Nanobody design against a xylanase inhibitor N-terminal domain-containing protein

The target was a xylanase inhibitor N-terminal domain-containing protein from the BOP clade, possibly a single domain of it: MESKLQIISAFLLLFCLCRRGEALCSLSDLVVTQTTVPGQIADEPFYHVTVENRCICTQTDVKLSCAGFDSPMHVDPSIIRRDGDLCTLNDGGPVTNDRTVSFYYAGKTRVSFAPVSSTISCS

The starting nanobody, numbered sequentially along its chain, was: QVQLQESGGGSVQAGGSLKLSCAASGRTISTYIIGWFRQAPGQDREFVATIDYSGRTYYADSVKGRFTISRDNAKNTGYLQMNSLKPEDTAVYYCAAFFDGATEPAEELFYWGQGTQVTVSS

Folding the sequences together gives this model.
Amino acid sequence: MESKLQIISAFLLLFCLCRRGEALCSLSDLVVTQTTVPGQIADEPFYHVTVENRCICTQTDVKLSCAGFDSPMHVDPSIIRRDGDLCTLNDGGPVTNDRTVSFYYAGKTRVSFAPVSSTISCS
Amino acid sequence: QVQLQESGGGSVQAGGSLKLSCAASGRTISTYIIGWFRQAPGQDREFVATIDYSGRTYYADSVKGRFTISRDNAKNTGYLQMNSLKPEDTAVYYCAAFFDGATEPAEELFYWGQGTQVTVSS
Repeated sequence: MESKLQIISAFLLLFCLCRRGEALCSLSDLVVTQTTVPGQIADEPFYHVTVENRCICTQTDVKLSCAGFDSPMHVDPSIIRRDGDLCTLNDGGPVTNDRTVSFYYAGKTRVSFAPVSSTISCS
Repeated sequence: QVQLQESGGGSVQAGGSLKLSCAASGRTISTYIIGWFRQAPGQDREFVATIDYSGRTYYADSVKGRFTISRDNAKNTGYLQMNSLKPEDTAVYYCAAFFDGATEPAEELFYWGQGTQVTVSS
């Protein structure tokens, strides 16, 4: 009887912890980092941008703010595509917990890429 | 780990031609962008040309029409054909390989070569 109660209690605690993990996923788990790369293109600094998803749930249809993004070196639109002041990352495809999406660009000023929206899939 | 080794540099008279090669070893770089950059004494390293995995090219305005970038993925090698060379083209030329897209977090995404000197005399 005591061993069955201990098993049931551990099982209930496991369920509660799983529910908490799902509730903690949000847009803020998309982390954008940007570093300067040695060299320049058309007299403009060269940058490396990475987008990491720190949540176990996949995020899709990721949009970043990207006002001023205008790189003289072509960046494949399937990786980052500008529409006004918003950019679509990875053609709206998944950014999973175990993969980053990154790209290189040049610009007179550093662009402030920041997550604006996504669709979170936890199942 | 990728190592990039440039070759084909040297001295040439203005109006001459050189062909640079960039041989990659350690892993296949067929999905990477291959780039050429150059650095003259006292200057920042500047972009020359790129070719992506699908063969799309981009050139600096100063070399358009004179330089041609290409790649041979079977040989894991990139090339830069330089025609109608000018004294202003004198620099150390660096090959680069870099990746745009989705990768595992620990993967190295940018590699530089050692550089090869190109000198163009008047």

All structures and binding changes described here are a computational model's predictions, not experimental observations.

The first candidate carried D100L in CDR3, and predicted binding was greatly reduced relative to the starting design. The binder's Asp100 had rested against target Ile79 and Phe103 while hydrogen bonding to the backbone of Tyr104. Leucine might seem a natural partner for those hydrophobic neighbors, but the complex could no longer be modelled reliably. A bulkier, wholly nonpolar side chain probably fitted poorly so close to the target's backbone.

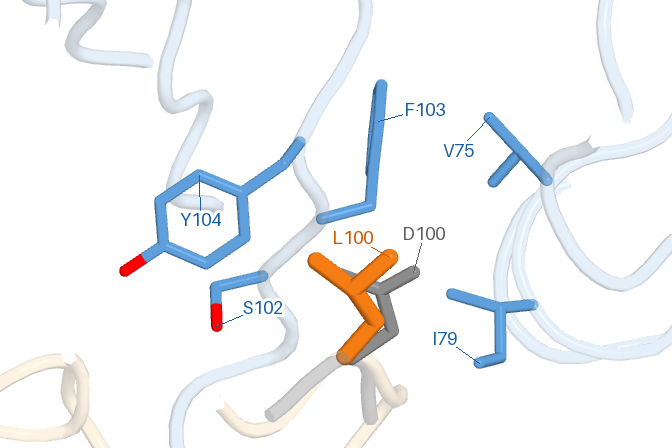
D100L overlaid on the earlier design's pose near target Ile79, Phe103 and Tyr104, with the old side chain gray, the new one orange and target residues blue. Throughout, dashed lines are the polar contacts of just the one model drawn; some don't hold up in repeat predictions, and the text doesn't count them.

Combining D100F with F110Y, both in CDR3, was computed to be strongly unfavorable. The first mutation put a large ring in place of the aspartate, and the second added a hydroxyl to binder Phe110, which had lain against target Val37 and Tyr104. No dependable arrangement emerged. Crowding at position 100 would agree with the leucine result, though the two mutations could not be separated.

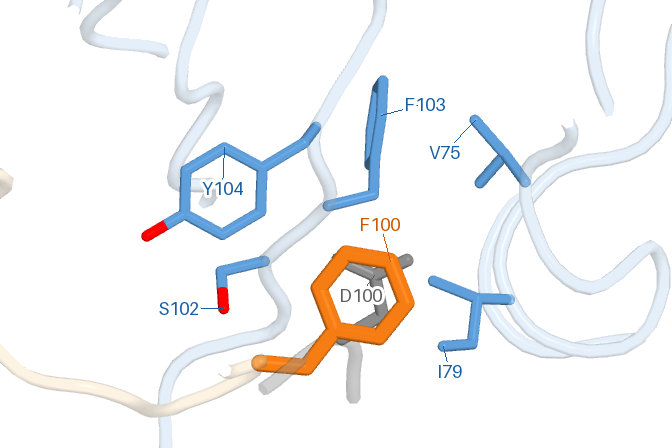
D100F beside target Val75, Ile79, Phe103 and Tyr104.

With Y58A in CDR2 and A102H and F110L in CDR3, predicted binding was reduced. Binder Tyr58 had covered Pro72 and Met73 in a target loop, whereas alanine touched Met73 and His74. Leu110 kept target Tyr104 but lost Val37. His102 retained the alanine's backbone hydrogen bond to target Arg99, added one to Asn90 and leaned on Val101. These gains apparently did not make up for giving up two aromatic rings and for binder Pro105 leaving target Asp98 and Thr100.

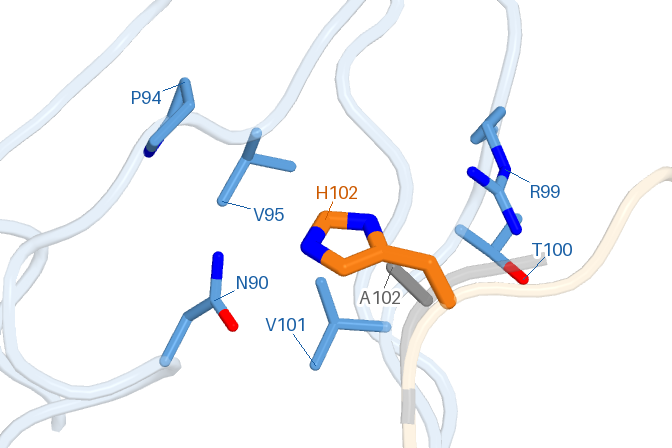
A102H among target Asn90, Arg99, Thr100 and Val101.

T103G, a single CDR3 mutation, also reduced predicted binding. Binder Thr103 had paired backbone to backbone with Thr100 on a target strand. Glycine kept that bond and added one to Arg99, but hydrogen bonds shifted elsewhere: some formed, while those from binder Arg45, Asp100 and Ala102 disappeared. Threonine's branched side chain favors an extended backbone, so glycine may have left this stretch too flexible.

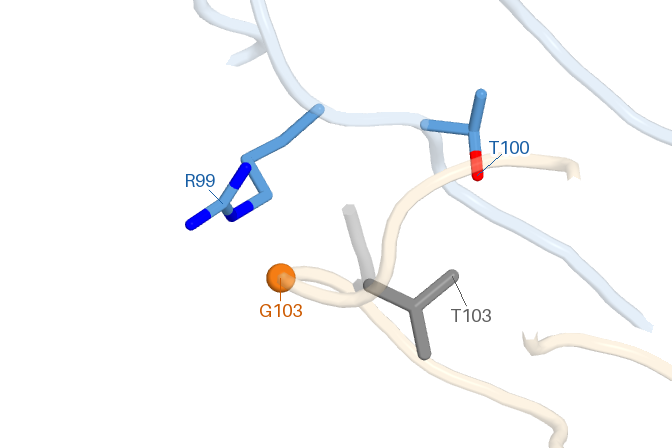
T103G next to target Arg99 and Thr100.

The next candidate combined G101E, T103S and L109Y in CDR3, and its predicted binding was sharply reduced. Binder Gly101 and Thr103 had made backbone hydrogen bonds to target Ser102 and Thr100, much as neighboring strands do in a sheet, while Leu109 only grazed His48, Ser102 and Tyr104. The variant could not be placed with any certainty. A glutamate where there had been no side chain might have obstructed the pairing, but either companion could have contributed.

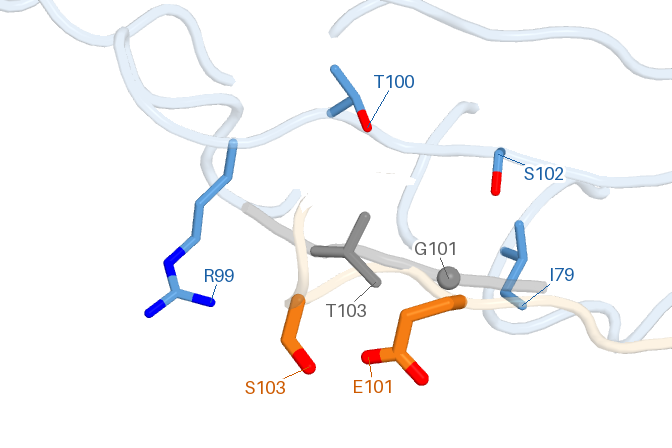
G101E and T103S facing target Ile79, Arg99, Thr100 and Ser102.

T50S in CDR2, together with D100L and P105E in CDR3, was computed to be highly unfavorable. Binder Thr50 had been at the margin of target Met73, and Pro105 had sat against Asp98 and Thr100, where a glutamate could bring like charges together. Again the complex was poorly defined. Since D100L had done this alone, the result said little about the other two mutations.

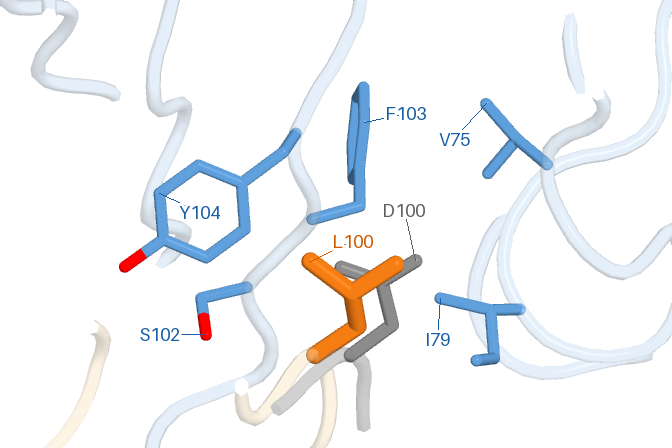
D100L superimposed on the earlier design's pose, with target Ile79, Ser102, Phe103 and Tyr104.

For F98I in CDR3, predicted binding was reduced by a wide margin. Binder Phe98 had been in contact with Phe46 and Tyr104, two aromatic residues on target strands. Isoleucine is hydrophobic too, but shorter and without a flat face, and it gave no trustworthy complex. This suggested that the site needed the shape and reach of the phenyl ring.

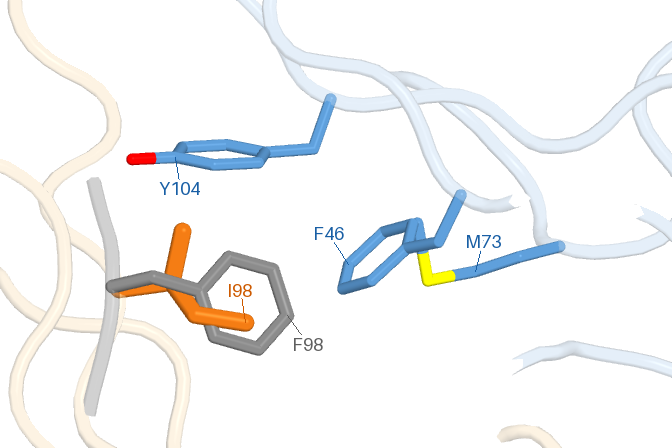
F98I laid onto the earlier design's pose near target Phe46, Met73 and Tyr104.

Pairing F99Y with G101E in CDR3 left predicted binding much reduced. Binder Phe99 had only brushed target Ser102 and Tyr104, whereas Gly101 was bonded to the Ser102 backbone. The binding mode became uncertain, as in the earlier candidate containing G101E. That made the lost glycine the likelier cause, although it was never mutated alone.

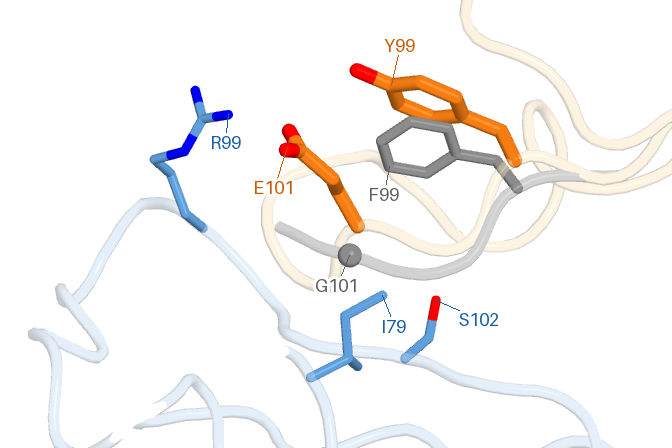
G101E and F99Y set on the earlier design's pose, with target Ile79, Arg99 and Ser102.

Y58F in CDR2 and F98P in CDR3 were together computed to be very unfavorable. Phenylalanine preserved the ring that binder Tyr58 had presented to target Pro72 and Met73. Proline was more drastic, removing both the ring that met target Phe46 and Tyr104 and a backbone amide hydrogen. No convincing complex formed, and given the isoleucine result, position 98 was the more plausible source of trouble.

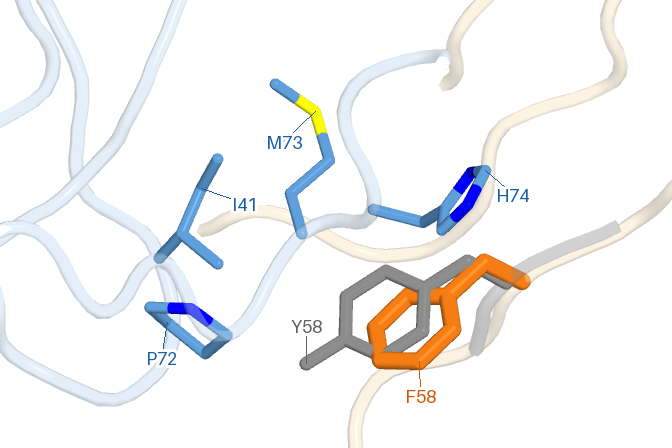
Y58F placed on the earlier design's pose beside target Pro72, Met73 and His74.

F110Q in CDR3 improved predicted binding. Binder Phe110 had touched target Val37 and Tyr104; glutamine stayed against Tyr104 and added a hydrogen bond to His48, which a phenyl ring could not supply. Binder Phe98 now reached Val37, and the Phe99 backbone bonded to target Ser102, while binder Asp100 and Ala102 lost their hydrogen bonds. This edge of the aromatic patch seemed to suit a polar side chain. The candidate replaced the starting design as the running best, and F110Q was carried forward.

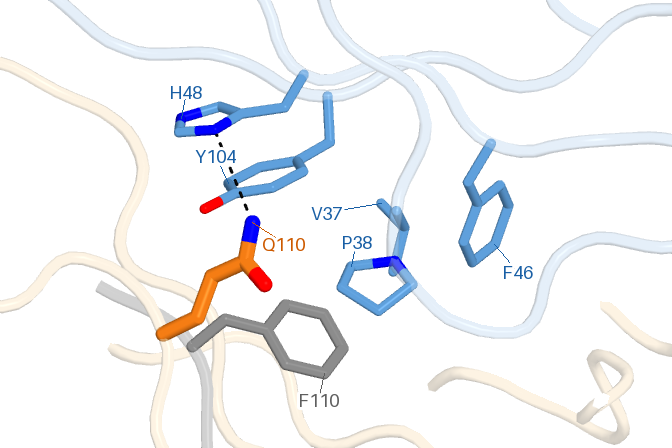
F110Q with target Val37, Phe46, His48 and Tyr104.

Adding I33F in CDR1 and E104D in CDR3 reduced predicted binding relative to the new running best. Binder Ile33 had scarcely reached target Tyr104, and phenylalanine met both it and Met73. However, binder Glu104 had formed a salt bridge with target Arg99, which the shorter aspartate did not keep, and Gln110 lost its bond to target His48. The missing polar interactions may have outweighed the extra packing.

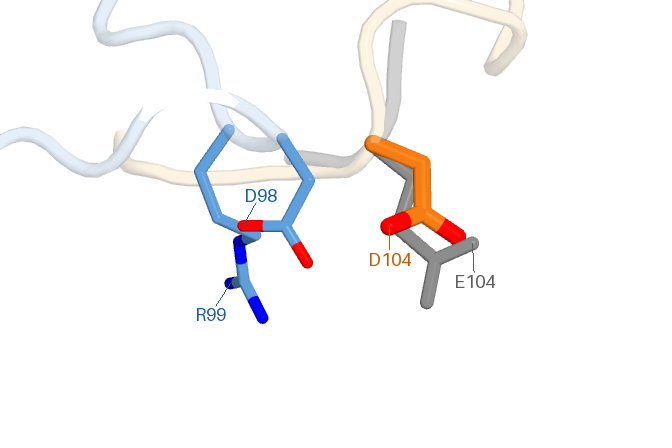
E104D near target Asp98 and Arg99.

When I33F came with G101K in CDR3, predicted binding was severely reduced and the nanobody's placement became unreliable. The previous candidate had still docked with Phe33, which pointed toward the lysine. Long side chains of either charge had now accompanied large losses at binder position 101, suggesting a lack of room where that glycine paired with target Ser102.

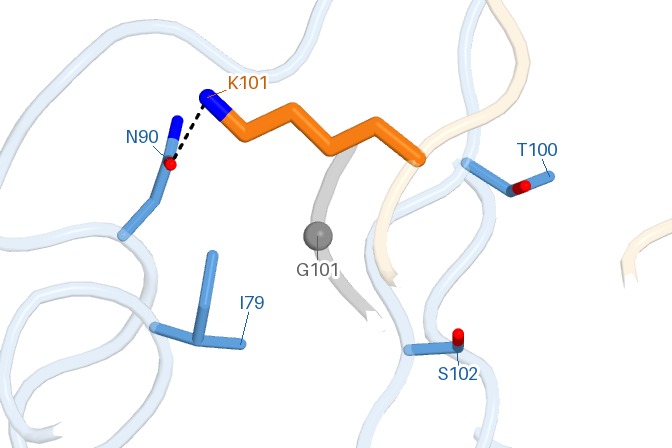
G101K beside target Ile79, Asn90, Thr100 and Ser102.

A candidate with Y53F and Y59K in CDR2 and F98Y in CDR3 was computed to be strongly unfavorable. Binder Tyr53 lost the hydroxyl available for its hydrogen bond to target Asp76, Tyr59 had only skirted target Glu44, and Phe98 gained a hydroxyl near target Val37 and Tyr104. Burying that polar group could have been costly, but without a credible complex no single mutation could be blamed.

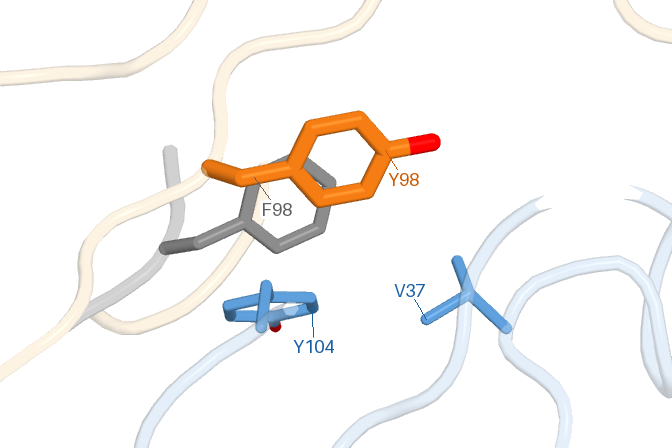
F98Y next to target Val37 and Tyr104.

Predicted binding was also greatly reduced by Y53F with Y58R, both in CDR2. Besides removing the hydroxyl near target Asp76, this replaced binder Tyr58, which lay across target Pro72, Met73 and Ala106, with a flexible, charged side chain. That largely nonpolar surface probably preferred a ring, although the variant gave no settled structure in which to check.

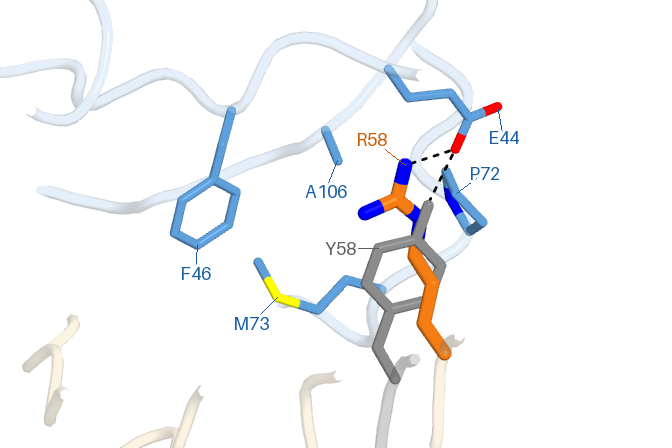
Y58R near target Glu44, Pro72, Met73 and Ala106.

On its own, T103V in CDR3 reduced predicted binding. Valine has nearly the shape of threonine, and it kept the backbone bond to target Thr100 while adding a side-chain contact there. The only loss was between binder Pro105 and target Arg99, so the contacts did not clearly explain the outcome.

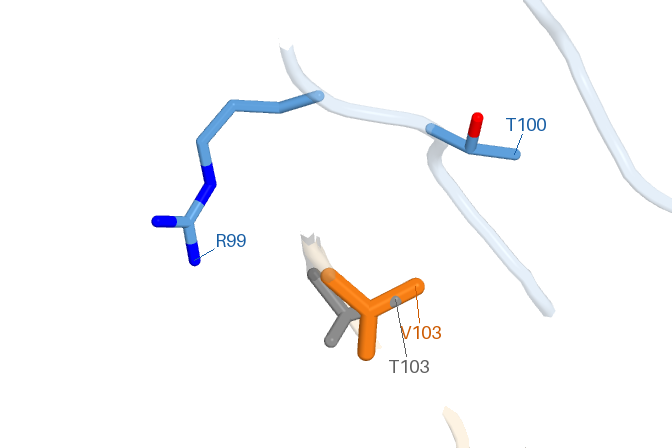
T103V against target Arg99 and Thr100.

The combination of Y58G in CDR2 and D100H in CDR3 was computed to be highly unfavorable. The nanobody shifted on the target. Gly58 gave up the tyrosine's contacts with target Pro72, Met73 and Ala106, while His100 exchanged Ile79 and Tyr104 packing for Val75 and Phe103 and bonded to the Tyr104 backbone. Binder Phe37 left target Phe46, and Tyr53 left Asp76. Losing one ring and inserting another near the target strand could each have displaced the binder.

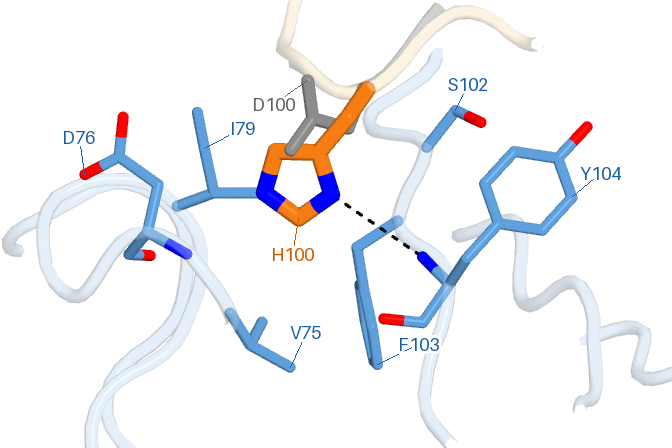
D100H among target Val75, Ile79, Phe103 and Tyr104.

With D100S, A102P and T103V, all in CDR3, predicted binding was improved. Binder Asp100 had rested on target Ile79 and Tyr104, and the smaller serine instead hydrogen bonded to the Ser102 backbone. Pro102, like the alanine before it, made only glancing contact, but may have stiffened the loop. Val103 again paired with and leaned against target Thr100. Because T103V alone had been unfavorable, the gain presumably came from the other mutations or from the combination. All three were kept in the new running best.

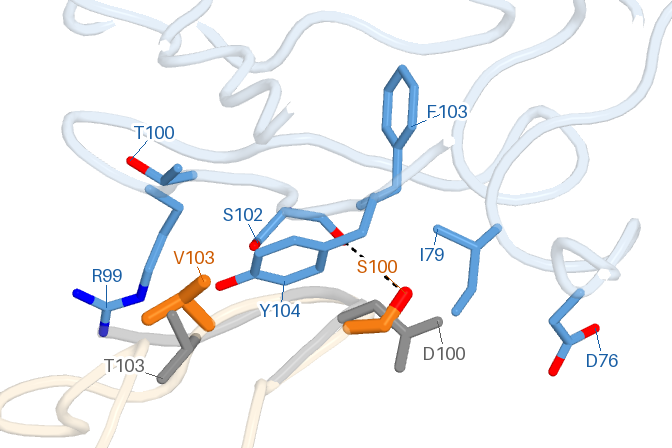
D100S and T103V along target Thr100, Ser102, Phe103 and Tyr104.

A106G with L109V, both in CDR3, improved predicted binding over that design. Neither residue at binder position 106 touched the target consistently. Val109 kept the leucine's backbone hydrogen bond to target Tyr104 but gave up contact with His48 and Ser102. Elsewhere, binder Ile33 gained target Phe46 and His74 and binder Asp44 gained Ile41, while some CDR2 contacts disappeared, including the Tyr53 bond to target Asp76. The smaller residues may have let the nanobody settle differently, though neither was tested alone. Both were retained.

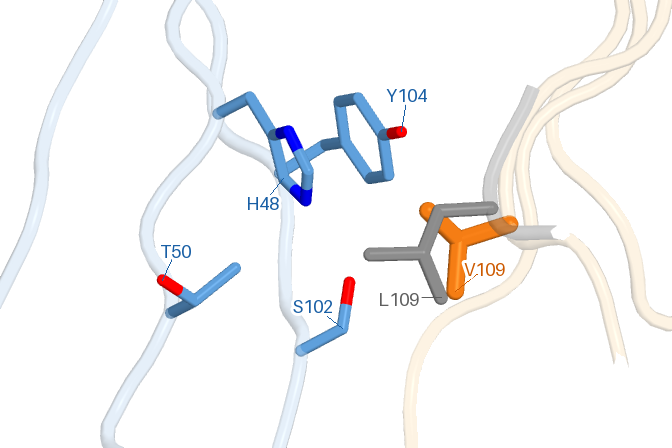
L109V with target His48, Ser102 and Tyr104.

That candidate was the best overall, carrying D100S, A102P, T103V, A106G, L109V and F110Q. Its interface was modelled with confidence, and predicted binding was greatly improved over the start.

Its sequence was: QVQLQESGGGSVQAGGSLKLSCAASGRTISTYIIGWFRQAPGQDREFVATIDYSGRTYYADSVKGRFTISRDNAKNTGYLQMNSLKPEDTAVYYCAAFFSGPVEPGEEVQYWGQGTQVTVSS

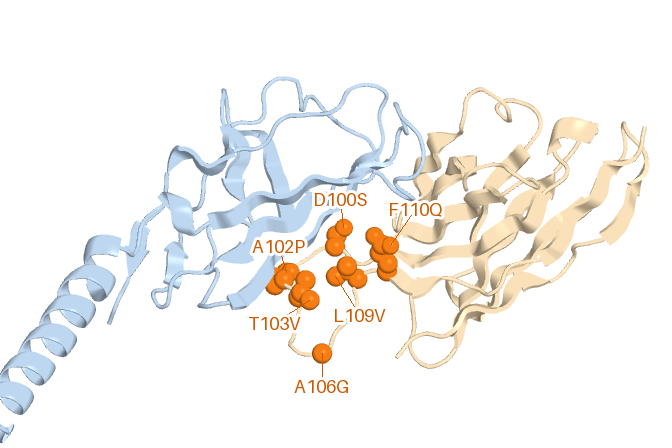
The whole final complex, with the target pale blue, the binder pale orange and side chains that differ from the start as orange spheres.

Taken together, the predictions favored a CDR3 that ran along the target strand from Thr100 to Tyr104, held by backbone hydrogen bonds from binder positions 99, 101, 103 and 109. This stretch did best with a small polar residue at 100, glycine at 101 and a beta-branched residue at 103, with proline accepted at 102 and smaller residues at 106 and 109.

The predictions also favored hydrophobic cover for target Val37, Phe46 and Tyr104, centered on binder Phe98 and supported by Ile33, Phe37, Phe47 and Trp112. At its edge they preferred glutamine at 110, which in the final model bonded to target Tyr104. Binder Tyr58 covered target Met73 and Ala106, while polar contacts joined binder Thr50 and Asp52 to target His74, and binder Asp61 to target Lys108. The changes to avoid were bulk at 100, replacement of Phe98 and, less certainly because they were only tried in combinations, long side chains at 101, loss of the ring at 58 and shortening of Glu104.